# Substitutions in a minibinder against carbonic anhydrase

The target is carbonic anhydrase from Saccharomycetaceae.

Target sequence: MISDTPFTLTHDSKLDDLLAANKQWSKSMNNLHPSLFPEFNGKGQQPHTLFIGCSDSRYNETCLGVLPGEVFTWKTVANICNPEDLTLMATLEFAIRCLKVNKVVVCGHTDCGGIKTCLTGQLEPLKDKEGLNCGHLYQYLHDIDELHRSEKEQLASFPTLEEKSKYLSHCNVKRQFAQIMKNDTVKNAIVAQELEVYGLVYNVDSGLLDPVIAN

Starting binder: GVLTYDFDFDFESEEELLDALEDLFEMGLELARELDEDGRRRRVRIRFYYPDENGRRRQVTIEVIN

Every structure and every verdict on binding here comes from computation, and none has been measured.

## The third strand

Step 1 is V64I. The binder's V64, on its third strand, rests against target K174 and I213. Following V64I, the complex shows improved predicted binding. I64 keeps the same partners, so the likely gain is a fuller fit from an extra methyl group, with the strand-friendly β-branch preserved. V64I enters the baseline.

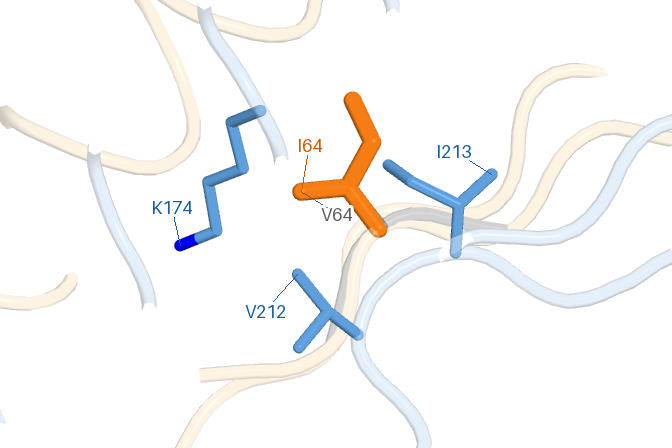
V64I beside target K174, V212 and I213, with the old side chain in gray, the new one in orange and target residues in blue. In every panel, a dashed line is a polar contact in that particular model; the text counts only contacts that most of the models share.

Step 2 is Q59N/I64V. Binder Q59 makes a backbone hydrogen bond to target Q193, and I64 touches K174 and I213. The variant's predicted affinity comes out far behind the baseline, and the binder cannot be placed reliably. Since I64V only restores the starting residue, suspicion falls on Q59N, perhaps because asparagine suits a strand less well. The baseline stands.

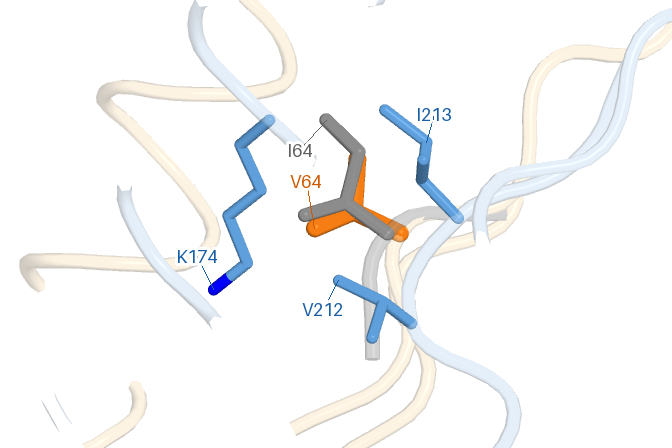
I64V, with target K174, V212 and I213.

## The helix face

Step 3 is L29I. L29, on the binder's helix, leans on target K174. The substitution seems to hurt predicted binding and is dropped. I29 still reaches K174, so the contacts do not explain the loss. Branching close to the backbone may suit this helical site less well than leucine's shape.

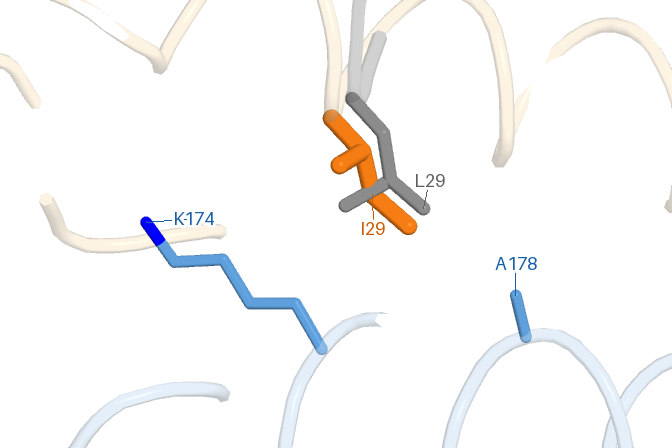
L29I, with target K174 and A178.

Step 4 is L21K. Binder L21 lies against target M181 and K187. If L21K were made, binding would probably be severely compromised, and the prediction yields no dependable arrangement of the complex. Lysine would bring a positive charge against a methionine and another lysine, a plausible reason for the failure. L21 stays.

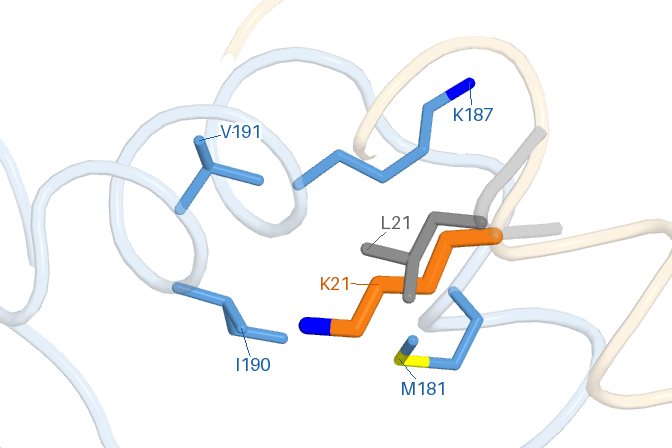
L21K laid onto the earlier design's pose, with target M181, K187, I190 and V191.

Step 5 is F25W. Binder F25 sits in a hydrophobic patch formed by target F177, A178, M181 and I213. Predicted affinity is logged as much worse, with no trustworthy placement of the binder. The larger indole ring probably does not fit the space available. F25W is set aside.

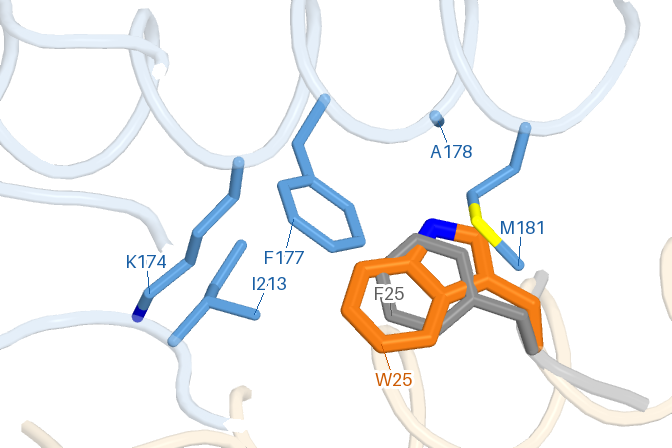
F25W, with target K174, F177, A178, M181 and I213.

Step 6 is D36Y. D36, further along the binder's helix, has no consistent contact with the target. The model indicates improved binding. Y36 reaches target Q154 and Y167, and its ring likely extends the interface over surface that aspartate left unused. Elsewhere, binder L21 gains I190 and R58 gains a hydrogen bond to the V191 backbone, while E14 leaves V191. D36Y joins V64I in the baseline.

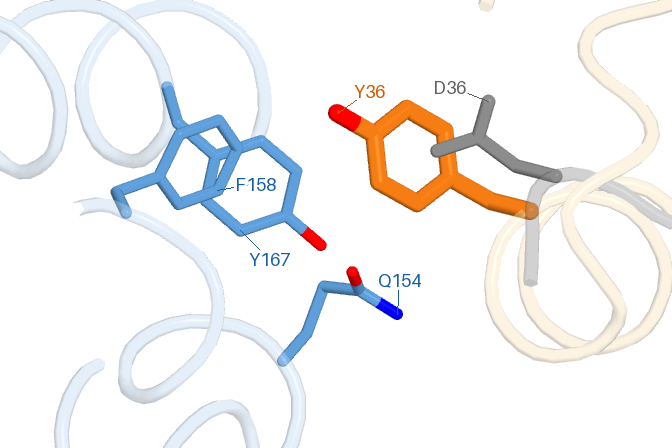
D36Y, with target Q154, F158 and Y167.

## The strand pairing and the helix beside it

Step 7 is I65L. Binder I65 touches target P211 and V212 and pairs with V212 through a backbone hydrogen bond. With I65L, the complex shows impaired predicted binding. L65 retains all of this and adds I213, so lost contacts are not the explanation. Isoleucine's stronger preference for strands may matter more than the added reach. I65 stays.

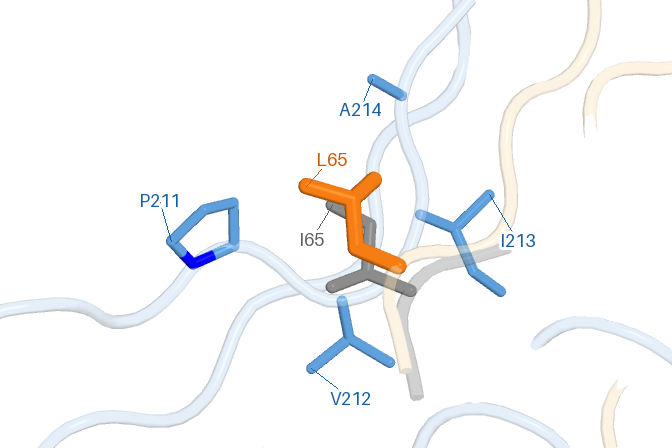
I65L, with target P211, V212, I213 and A214.

Step 8 is L18V. Binder L18 covers target K187, N188 and V191. In computed affinity, the variant trails the baseline. V18 holds N188 and V191 but falls short of K187. Binder E14 returns to V191, while R58 loses its hydrogen bond there. Valine is probably too short, and it is also a poorer helix former. L18 is retained.

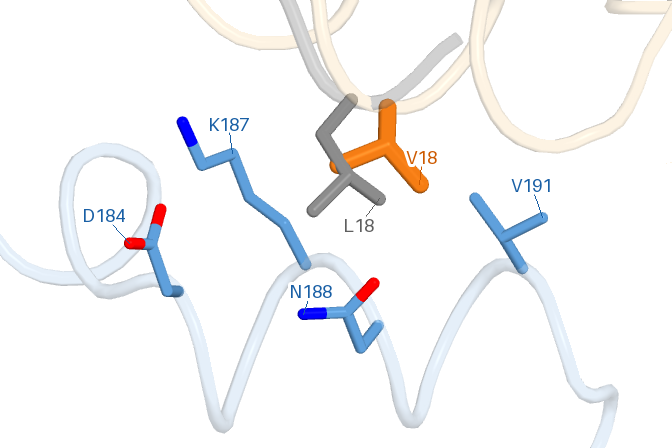
L18V, with target D184, K187, N188 and V191.

Step 9 is F25V/I62F. Binder F25 contacts target F177, A178, M181 and I213, while I62, on the third strand, only grazes M181, I213 and A214. The pair seems to help predicted binding. V25 keeps F177 and M181, F62 brushes A214 and N215, and binder L29 gains A178.

A smaller helix residue and a larger strand residue may fit together better over this patch, but neither substitution can be credited alone. Both are carried forward, making the baseline F25V/D36Y/I62F/V64I.

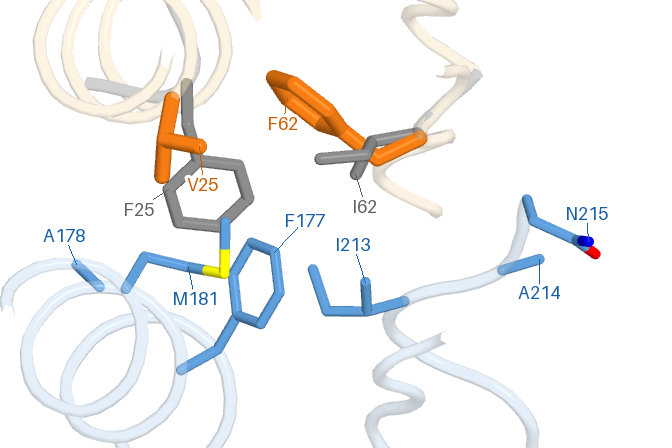
F25V/I62F, with target F177, A178, M181, I213, A214 and N215.

## The helix's acidic side chain and neighboring sites

Step 10 is E22D/L29I. Binder E22 touches target K182 and forms a salt bridge with K187, while L29 meets K174 and A178. If both substitutions were made, binding would probably be compromised. D22 keeps the salt bridge and adds M181, and I29 trades A178 for I213. Among other shifts, binder L21 loses M181 and I190. The helix may be seated less well, though this step cannot divide the blame. Neither substitution is kept.

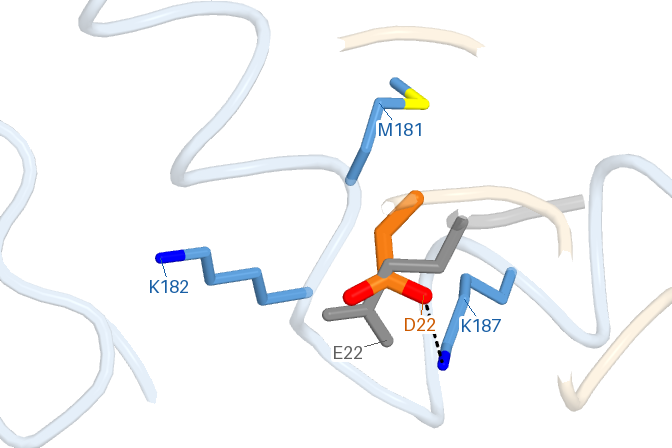
E22D, with target M181, K182 and K187.

Step 11 is E22G/E63D. E22 is the binder's link to target K182 and K187, and E63 rests on A214 and pairs with its backbone. Predicted affinity is logged as sharply worse. D63 preserves the A214 contacts, but G22 loses the salt bridge and only skims M181 and K187. That loss and glycine's helix-loosening flexibility are plausible causes, although aspartate could also weaken the strand. The baseline holds.

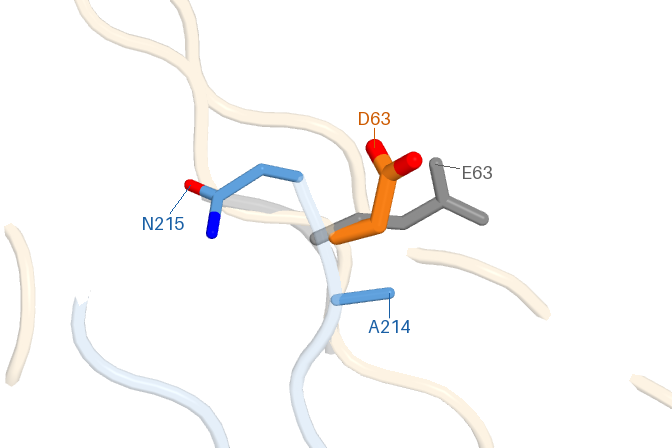
E63D, with target A214 and N215.

## Around the target's F177 and Y167

Step 12 is V25F/Y36D. Binder V25 touches target F177 and M181, and Y36 lies against Q154 and Y167. The model returns impaired binding. F25 regains A178 and I213, and binder F62 now meets F177 and M181, but D36 makes no lasting contact and I64 loses I213. Giving up the tyrosine probably contributes, given step 6. Crowding between F25 and F62 is possible but not isolated. Both reversions are dropped.

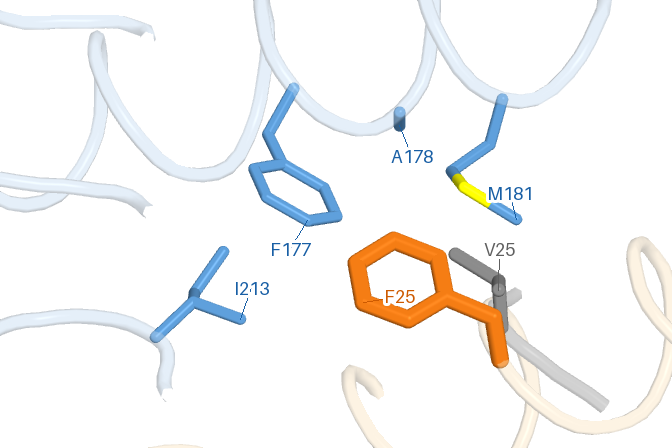
V25F, with target F177, A178, M181 and I213.

Step 13 is Y36D/I64L. Binder Y36 contacts target Q154 and Y167, and I64 contacts K174 and I213. Following these substitutions, the complex shows weaker predicted binding. D36 hardly reaches the tyrosine's partners, and L64 sits only loosely near F177, V212 and I213. Binder I65 gains a backbone hydrogen bond to K174, while R58 loses its bond to V191. Looser packing at both sites is the likely cost, and the baseline is unchanged.

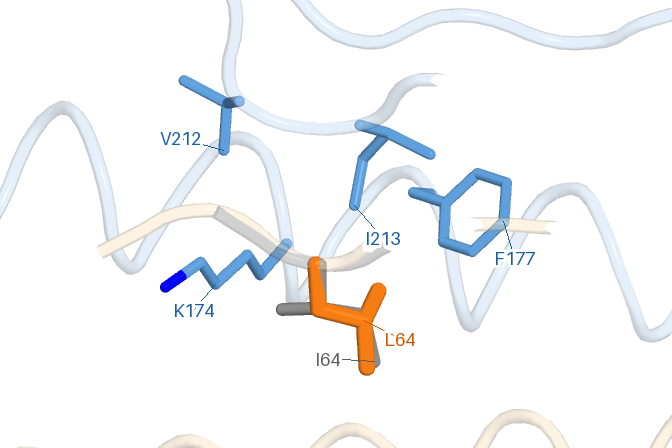
I64L, with target K174, F177, V212 and I213.

## Near the target's Q193

Step 14 is Q59R. Binder Q59 uses its backbone to hydrogen-bond with target Q193. The variant's predicted affinity comes out about even with the baseline. R59 keeps that bond, though neighboring R58 loses its own to V191. A backbone contact can plausibly survive an exchange between long side chains that tolerate a strand, which would fit the contrast with asparagine in step 2. Q59 stays.

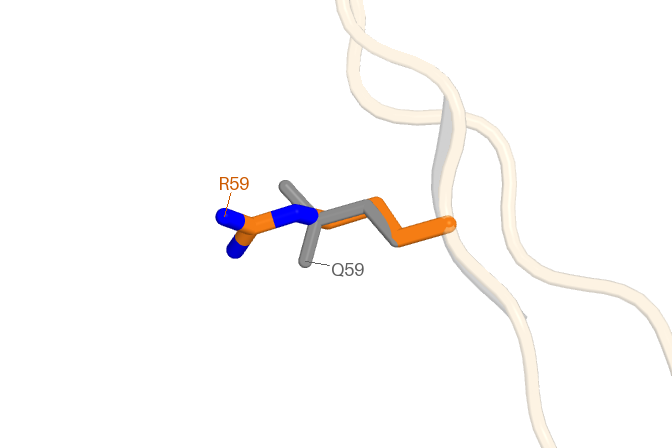
Q59R, with no target residue close enough to be drawn.

## Along the helix

Step 15 is E22D alone. Binder E22 lies against target K182 and pairs its charge with K187. The substitution seems to hurt predicted binding. D22 keeps the salt bridge and touches M181, K182 and K187, but binder L21 loses I190 and I64 loses I213. The shorter acid may hold its bridge at the expense of the fit elsewhere, and aspartate is less favorable in a helix. E22 stays.

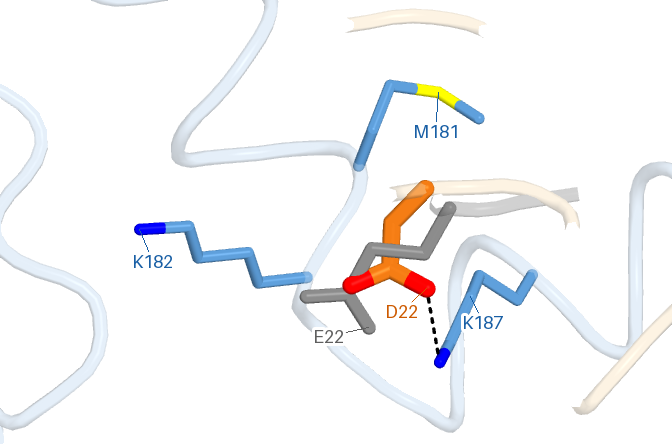
E22D, with target M181, K182 and K187.

Step 16 is L29I alone, now in the presence of V25, Y36 and F62. Binder L29 contacts target K174 and A178. If L29I were made here, binding would probably suffer. I29 swaps A178 for I213, and binder R33 adds packing against E151. Together with step 3, this suggests that leucine's shape or helix preference matters in either setting. L29 is retained.

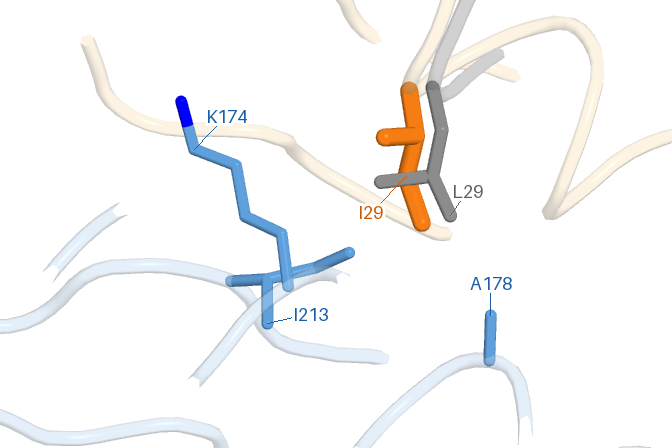
L29I, with target K174, A178 and I213.

Step 17 is E14P/E37D. Both residues lie at the margins of the binder's interface, E14 just brushing target N188 and E37 just brushing Q154. Predicted affinity is logged as far worse. P14 grazes V191, and D37 has no stable partner. Binder L21 loses I190 and R58 loses its V191 bond, while Y36 and F62 gain contacts. These shifts do not readily explain so large a drop, which might reflect altered helix geometry. The pair is discarded.

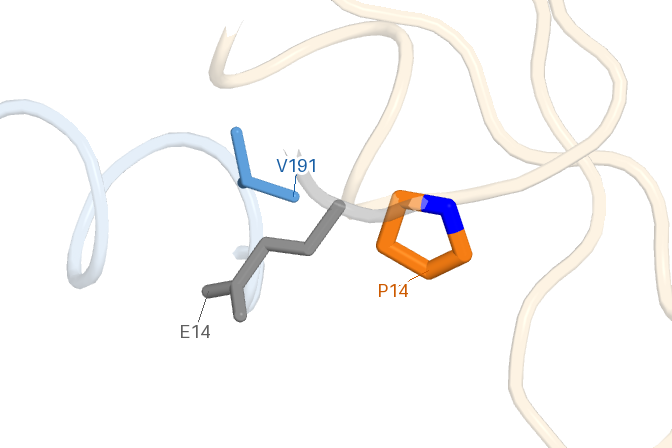
E14P, with the old binder laid onto the new pose and target V191 drawn.

## The strand beside the target's K174

Step 18 is I64D. Binder I64 sits against target K174 and I213. The model points to severely impaired binding. D64 forms a salt bridge with K174 but gives up I213. Among other shifts, binder L29 loses A178 and Y36 loses Y167. The charge pair apparently cannot repay the loss of a hydrophobic, strand-favoring side chain. I64 stays.

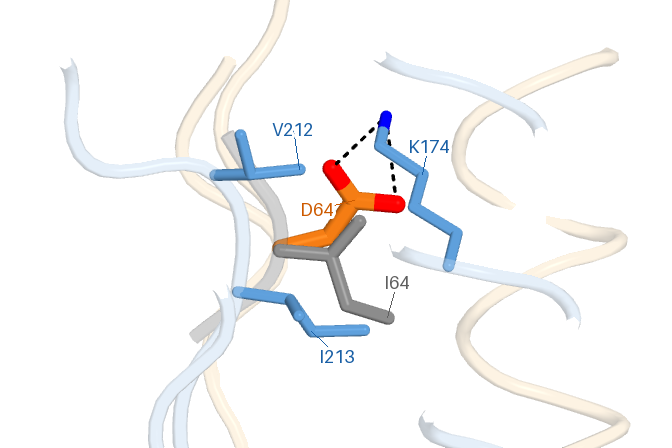
I64D, with target K174, V212 and I213.

## What the target wants from a binder

The best design is the baseline from step 9, carrying F25V/D36Y/I62F/V64I. Its predicted binding is far better than that of the starting design, and its interface is modelled with confidence.

Final binder: GVLTYDFDFDFESEEELLDALEDLVEMGLELARELYEDGRRRRVRIRFYYPDENGRRRQVTFEIIN

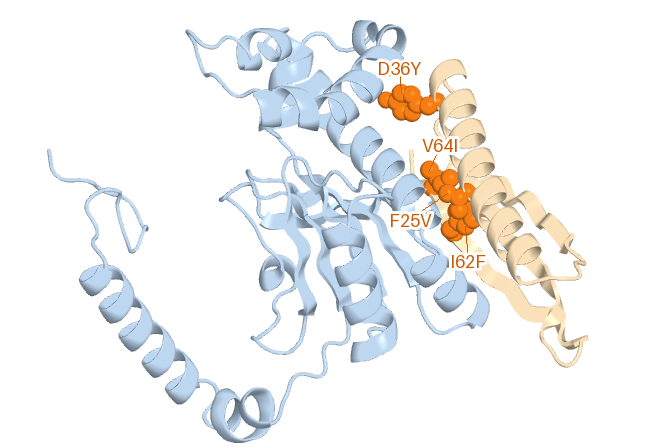
The whole final complex, with the target in pale blue, the binder in pale orange and the side chains that differ from the start as orange spheres.

The predictions favor a hydrophobic helix face. Binder L18 and L21 cover the target's surface around M181, K187, I190 and V191, and L29 meets K174 and A178. Position 25 faces F177 and M181, where valine does well when accompanied by F62. Tyrosine at 36 extends the interface to Q154 and Y167.

Polar contacts flank that face. Glutamate is preferred at binder position 22 for the salt bridge to target K187. Binder R33 bridges to E151, and Y50 and R58 engage V191 and Q193, though these three were never varied.

The binder's third strand pairs with the target's backbone at V212 and A214. The predictions favor isoleucine at both 64 and 65, and accept glutamine or arginine at 59.

They disfavor charge at 21 or 64, tryptophan at 25, β-branched replacements for L18 and L29, a shorter side chain at 22 and probably asparagine at 59. E22G/E63D and E14P/E37D are both costly as pairs. An added contact or salt bridge is no guarantee of better predicted binding, and the favored side chains generally suit both the target's surface and the helix or strand that carries them.